Biochemist: The target is a DUF4242 domain-containing protein: MAERDAALPPDACVAPSNGTPPDEEDAMYVVVHHKILNPETAFPRGQALIDGTGAPDGTRVLQFYPHVDGSVVTCLWETNSVADVQAFADATLGDASVNVCYEVDTEKAFADPPAGLRPKSAPDA

The starting nanobody, numbered sequentially along its chain, is: QVQLVESGGGLVQPGGSLRLSCAASGFIFSFYGMNWVRQPPGKGLEWVSGIKSFSGTATYADSVEGRFTIIRDNDKKMVYLQMTSLKTEDTAVYYCARYNPFDDESALDHEGQGTQVTVSS

Here is the predicted structure of the unmutated complex.
Amino acid sequence: MAERDAALPPDACVAPSNGTPPDEEDAMYVVVHHKILNPETAFPRGQALIDGTGAPDGTRVLQFYPHVDGSVVTCLWETNSVADVQAFADATLGDASVNVCYEVDTEKAFADPPAGLRPKSAPDA
Amino acid sequence: QVQLVESGGGLVQPGGSLRLSCAASGFIFSFYGMNWVRQPPGKGLEWVSGIKSFSGTATYADSVEGRFTIIRDNDKKMVYLQMTSLKTEDTAVYYCARYNPFDDESALDHEGQGTQVTVSS
Repeated sequence: MAERDAALPPDACVAPSNGTPPDEEDAMYVVVHHKILNPETAFPRGQALIDGTGAPDGTRVLQFYPHVDGSVVTCLWETNSVADVQAFADATLGDASVNVCYEVDTEKAFADPPAGLRPKSAPDA
Repeated sequence: QVQLVESGGGLVQPGGSLRLSCAASGFIFSFYGMNWVRQPPGKGLEWVSGIKSFSGTATYADSVEGRFTIIRDNDKKMVYLQMTSLKTEDTAVYYCARYNPFDDESALDHEGQGTQVTVSS
């Protein structure tokens, strides 16, 4: 009994994610590498990414790792799809950055909170 | 709520010196290039100096180069304009402005009241 392939994942056209936030078991994590072509343009635009202005539901920046010279940035995102992050980053940063996204292997990844980095909250911003 | 608060203006004689200060809050200061602009009496705004966010490269209008120095302190979220060899034509209200490139126009914005510099005998 092959089961109609009980392993078939839900279709992309399934249902209403618009009123249902992802739960922890459905969330995925995405790393974005930004090659910054113009820091003076990219970083102000990048604040909209950090603030989530215009982000798809369930898509938000968790960690932000800029190089000291502004030439590259690595971010960690929580999202429902890699494509959501890729599209949001590309649209927001435009020609100021080339953005490459990949899905995190959550079974192998780990994250300890580093001492010396500030939390995302915006007391200085 | 972006806030930029200018201070340090005053009355000085020609050849004198002043240091203007700008305190910034409400945005991630280190992301933005910072600038000084001024409005002389009866004239529009004119750009004076700018300093880039990452390289720290400073640029100046021809009329002030060699006399003014722009400095930023990311830890204190401050921008300074050290003015020396002041001339009567430097008389203006000075505004701190940040570079905001969301549109293609001159993307400087400023939120403060400005600080008056008056250079006269």

Structural biologist: All structures and outcomes here are computational predictions, untested by experiment.

Biochemist: Is F31W worth making in the binder?

Structural biologist: Probably not; binding is predicted to fall sharply. Binder F31 nestles against target F43, Q47, I50 and F64, a mostly hydrophobic patch. With tryptophan, no reliable binding arrangement emerges, perhaps because the larger ring cannot fit.

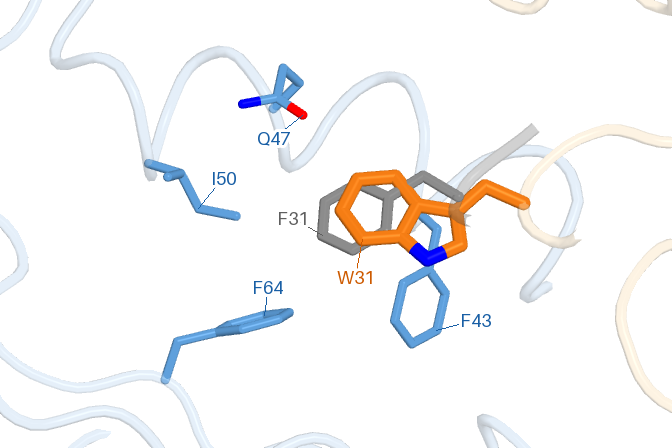
F31W beside target F43, Q47, I50 and F64, with the old side chain gray, the new one orange and target residues blue. Only one of the repeated predictions is pictured each time, with dashes for its possible hydrogen bonds; a bond that most other predictions lack is treated as absent in the text.

Biochemist: What happens to binding with I28T?

Structural biologist: Predicted binding stays put. Threonine trades packing against target Q47 for a hydrogen bond to it, and binder F54 gains a backbone hydrogen bond to target E40. The exchange seems even, so the starting design remains the current lead.

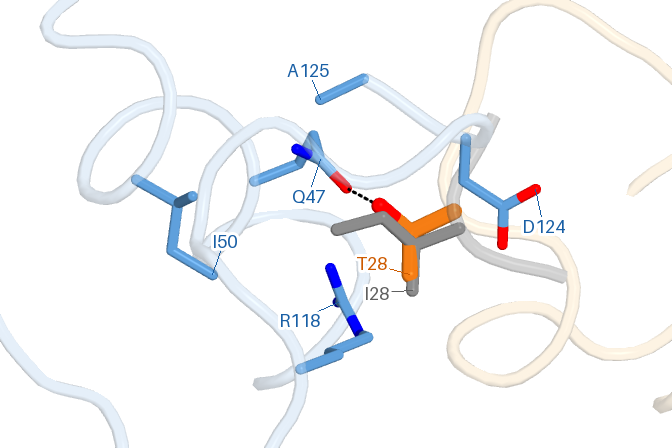
I28T with target Q47, I50, R118, D124 and A125.

Biochemist: Would F31L leave binding unaffected?

Structural biologist: No, a steep drop is expected, and the binder can no longer be placed with confidence. Leucine is hydrophobic too, so, taken with tryptophan, this suggests that the patch around target F43 and F64 needs phenylalanine's particular size and flat shape.

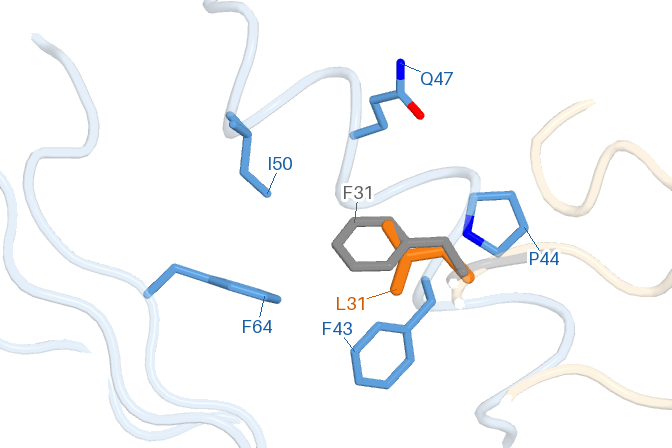
F31L laid onto the earlier design's pose, with target F43, P44, Q47, I50 and F64.

Biochemist: What does S53A do to affinity?

Structural biologist: It greatly lowers predicted affinity. Binder S53 makes two kinds of hydrogen bond to target E40, one involving backbone. Alanine lacks the hydroxyl and yields no trustworthy pose, suggesting that this small donor helps anchor the glutamate.

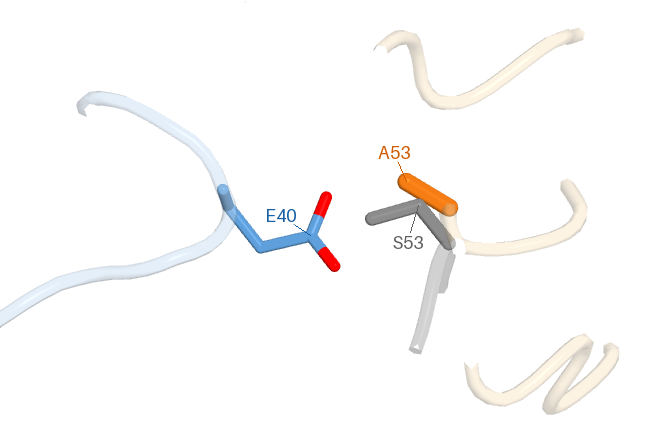
S53A with target E40.

Biochemist: Is Y32F a favorable swap?

Structural biologist: Yes, it is predicted to be favorable, and this candidate becomes the current lead. Tyrosine rests on target P44 and hydrogen-bonds to Q47; phenylalanine packs against both, perhaps sitting better on the helix without the hydroxyl. Binder F54 also gains its backbone bond to target E40, though that brings no net benefit in I28T.

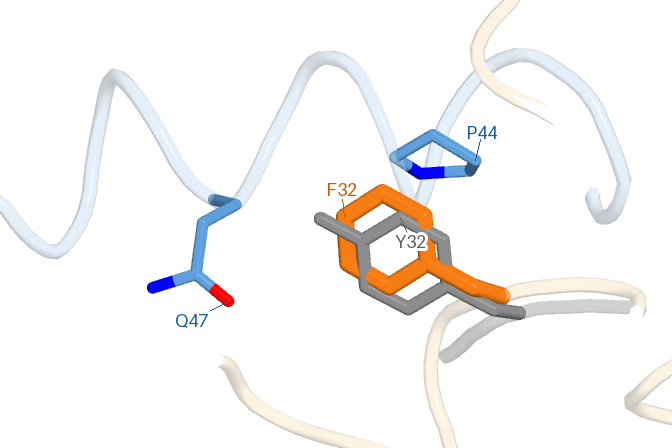
Y32F with target P44 and Q47.

Biochemist: How does A58K look for binding?

Structural biologist: Promising: modelled binding improves, so K58 joins F32 in the current lead. Neither alanine nor lysine keeps a steady hold on the target. Binder S55 gains a backbone hydrogen bond to target E40, while binder K77 stops packing against target D124. Any benefit appears indirect.

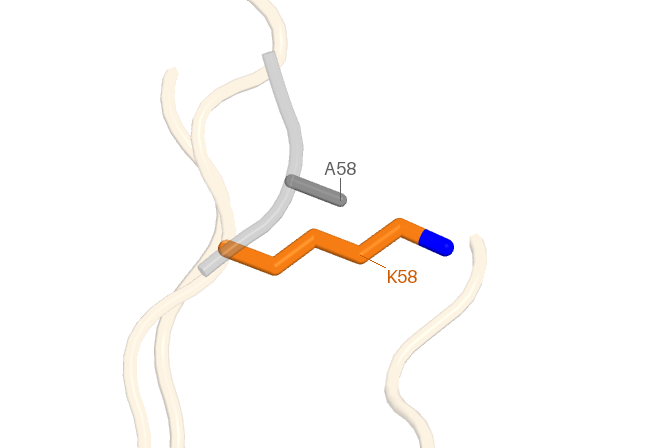
A58K, with no target residue close enough to draw.

Biochemist: Is F54S worth trying?

Structural biologist: Probably not; weaker binding is predicted. In the current lead, F54 lies against target P39, E40 and F43. Serine keeps the backbone bond to E40 and adds another hydrogen bond there, but that apparently cannot repay the lost packing.

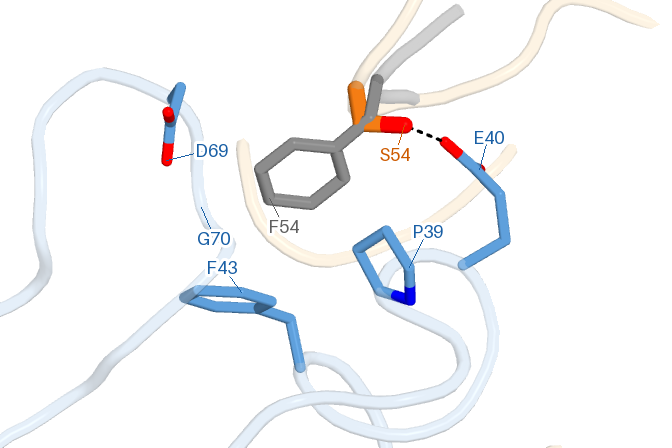
F54S with target P39, E40, F43, D69 and G70.

Biochemist: If I introduce F32V, what happens?

Structural biologist: Computed binding decreases sharply. The ring spans target P44 and Q47, whereas valine only grazes P44. Binder Y99, P101 and F102 also lose contacts with target P44, R45 and A48, respectively. A short, branched side chain probably leaves a gap that unsettles the neighboring loop.

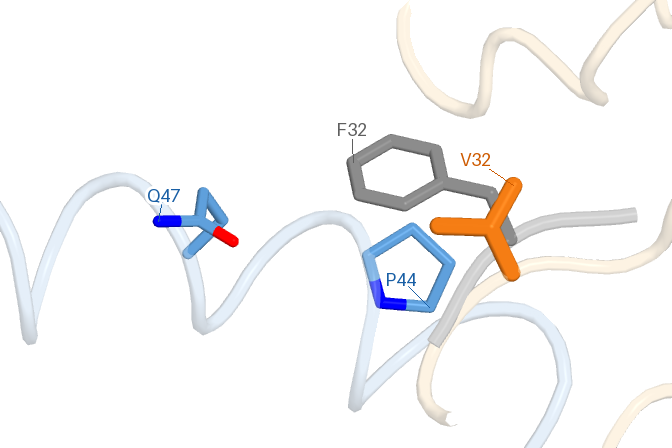
F32V with target P44 and Q47.

Biochemist: Is it true that P101G would leave binding unaffected?

Structural biologist: No, binding is predicted to rise, and G101 is carried into the current lead. Glycine keeps the backbone hydrogen bond to target R45 but gives up proline's packing against P44 and R45. Binder F54 picks up target D69, while binder Y99 and F102 shed contacts. These changes don't readily explain the gain; a more flexible loop may settle with less strain.

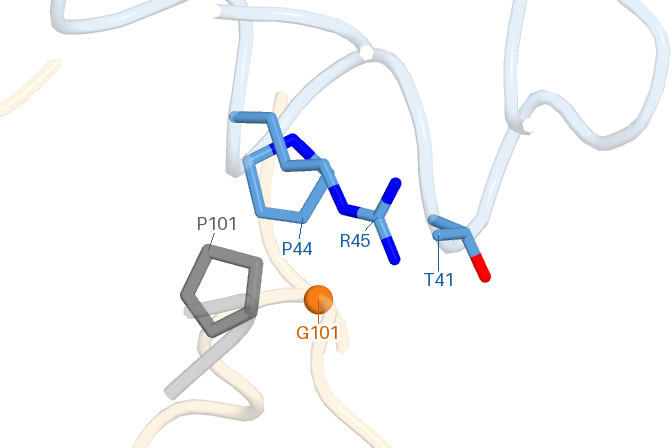
P101G with target T41, P44 and R45.

Biochemist: What does G26S do to affinity?

Structural biologist: Nothing meaningful; predicted affinity holds steady, and the swap is not kept. Glycine has no lasting target contact, and serine merely brushes target D124, probably too lightly to matter.

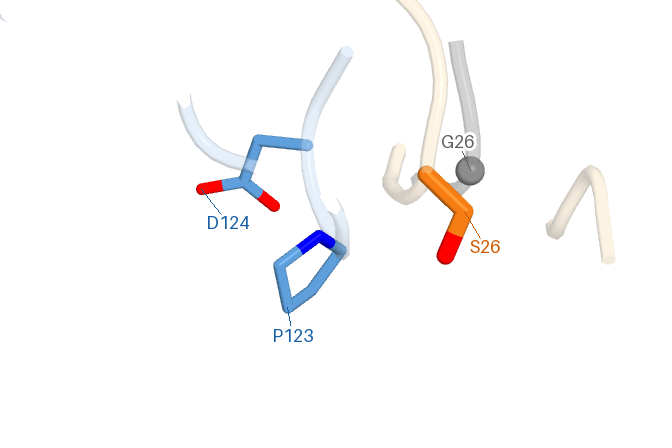
G26S with target P123 and D124.

Biochemist: Would F27H be a favorable change?

Structural biologist: No, the prediction is strongly unfavorable. Binder F27 only skims target Q47 and P123, and histidine makes no consistent contact. However, binder I28 loses its backbone hydrogen bond to Q47, and binder F32 its packing there. F27 may therefore act as a support that positions its neighbors.

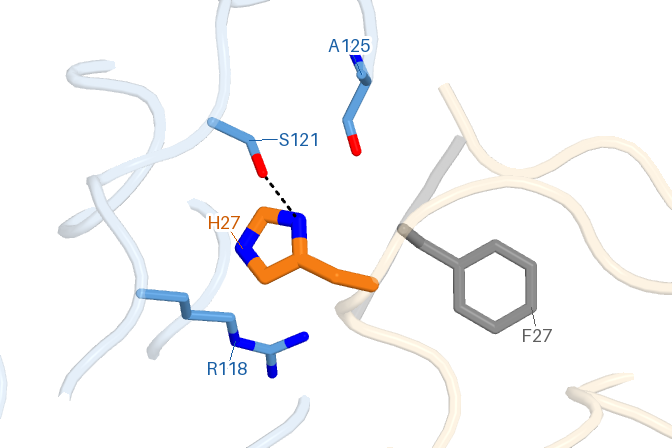
F27H, with the old binder laid onto the new pose, and target R118, S121 and A125.

Biochemist: How does Y99R look?

Structural biologist: Poor; modelled binding deteriorates. Tyrosine lightly touches target E40, T41 and P44, while arginine just grazes P44, forming no salt bridge with E40 despite its charge. Binder F54's packing against E40 and binder S55's backbone bond to it also disappear.

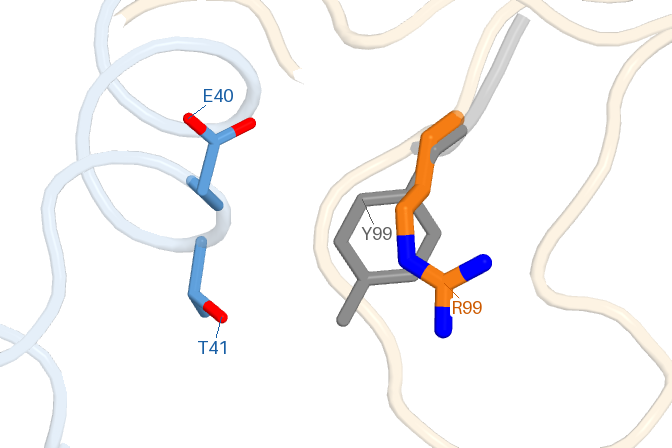
Y99R with target E40 and T41.

Biochemist: I'm thinking about F54Q. Worth it?

Structural biologist: Not for binding; no change is expected, so the current lead keeps F54. Glutamine loses target D69 and G70 but preserves packing against P39, E40 and F43, along with the backbone bond. Binder S55 adds a hydrogen bond to E40. Reach may matter more here than aromaticity.

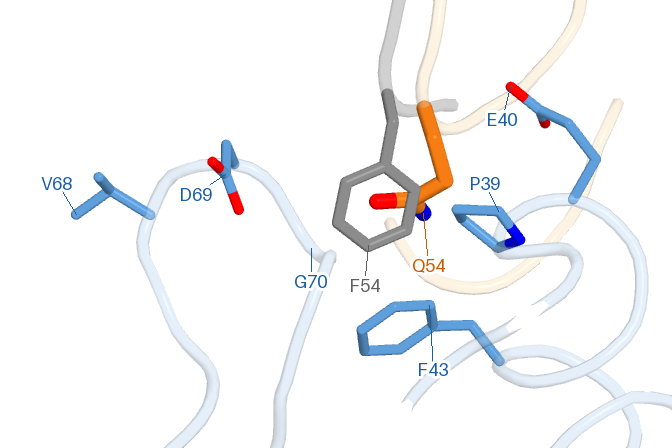
F54Q with target P39, E40, F43, V68, D69 and G70.

Biochemist: And what happens with F54N?

Structural biologist: Predicted binding decreases. Asparagine, one methylene shorter than glutamine, retains only a faint contact with target E40, and binder S55 loses its backbone bond there. Like serine, it seems too short to cover target P39 and F43.

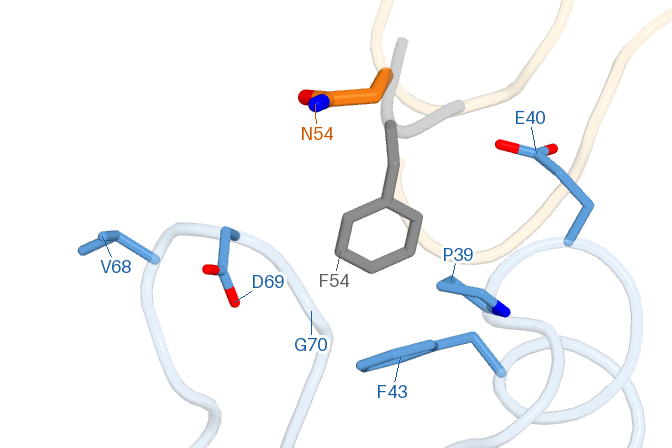
F54N with target P39, E40, F43, V68, D69 and G70.

Biochemist: Would K52H leave binding as it is?

Structural biologist: Yes, essentially unaffected in the prediction, and K52 stays. Both residues lean against target E40, so lysine's full positive charge seems dispensable. Binder F54 stops packing against E40 at no evident cost.

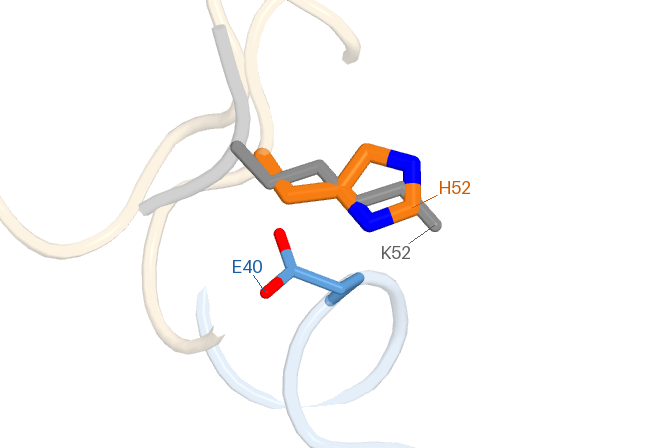
K52H with target E40.

Biochemist: What does Y99N do to affinity?

Structural biologist: It lowers the computed affinity. Of tyrosine's light contacts, only the one with target P44 survives. Binder F54 again loses packing against target E40, but K52H tolerates that. Since arginine also does worse, the aromatic ring at binder position 99 may help shape the binding surface.

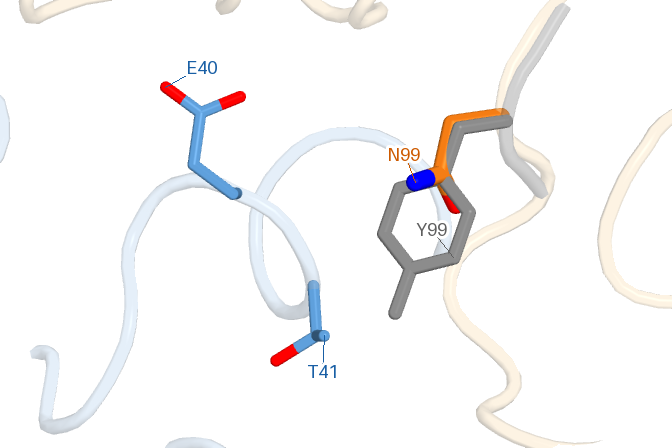
Y99N with target E40 and T41.

Biochemist: Is I28M favorable for binding?

Structural biologist: It is predicted to be neutral, so I28 remains. Methionine preserves the packing and backbone hydrogen bond with target Q47 but loses target I50, while binder F31 slips away from Q47. As threonine also suggests, this position has some latitude.

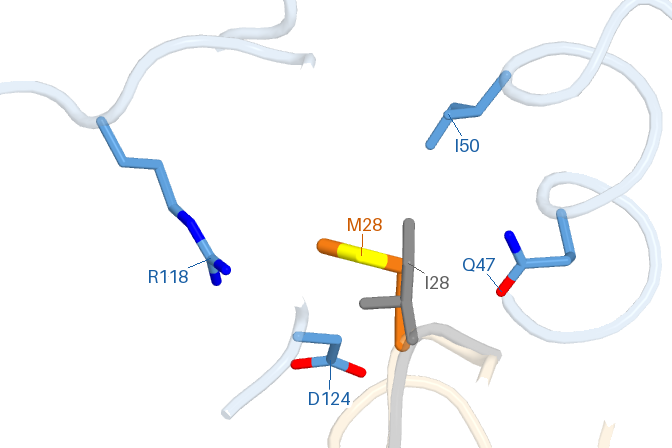
I28M with target Q47, I50, R118 and D124.

Biochemist: How does N100Y look for binding?

Structural biologist: Poor; binding is expected to weaken. Both residues make only glancing contact with target P44 and R45, so the contacts don't explain the decline. The bulkier ring might disturb the binder's loop.

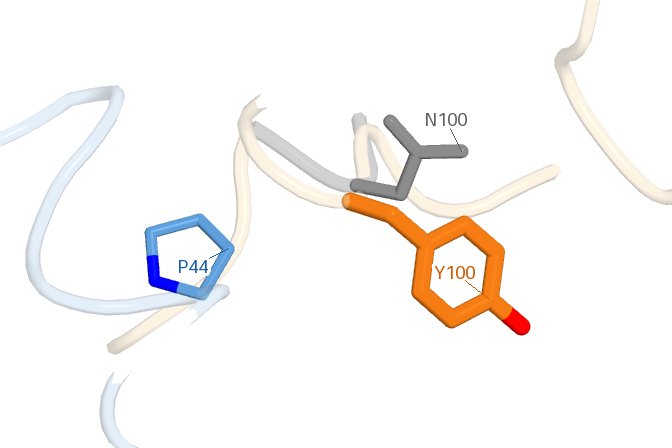
N100Y with target P44.

Biochemist: Which candidate comes out best overall?

Structural biologist: The one carrying Y32F/A58K/P101G, predicted to bind far better than the start: QVQLVESGGGLVQPGGSLRLSCAASGFIFSFFGMNWVRQPPGKGLEWVSGIKSFSGTKTYADSVEGRFTIIRDNDKKMVYLQMTSLKTEDTAVYYCARYNGFDDESALDHEGQGTQVTVSS

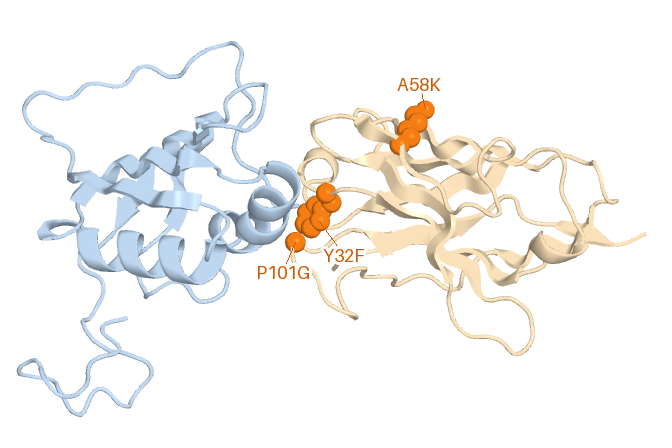
The final complex, with the target pale blue, the binder pale orange and side chains that differ from the start as orange spheres.

Biochemist: What does this target want from a binder?

Structural biologist: The predictions favor well-fitted rings against the target's helical surface, with hydrogen bonds around them. Binder F31 covers target F43, Q47, I50 and F64, while binder F32 covers P44 and Q47. Target E40 is held by binder S53, whose hydroxyl appears important, and by backbone bonds with binder F54 and S55. Binder position 54 does best with the reach of phenylalanine or glutamine.

Binder G101 and F102 meet target R45, with glycine preferred to proline. The predictions also favor binder F27, K58, Y99 and N100 despite their scant direct contact, while positions 26, 28 and 52 tolerate the swaps tried. They argue against resizing the binder's F31, shrinking F32, removing S53's hydroxyl, placing short polar residues at 54, exchanging F27 or Y99 for more polar side chains, or putting tyrosine at 100.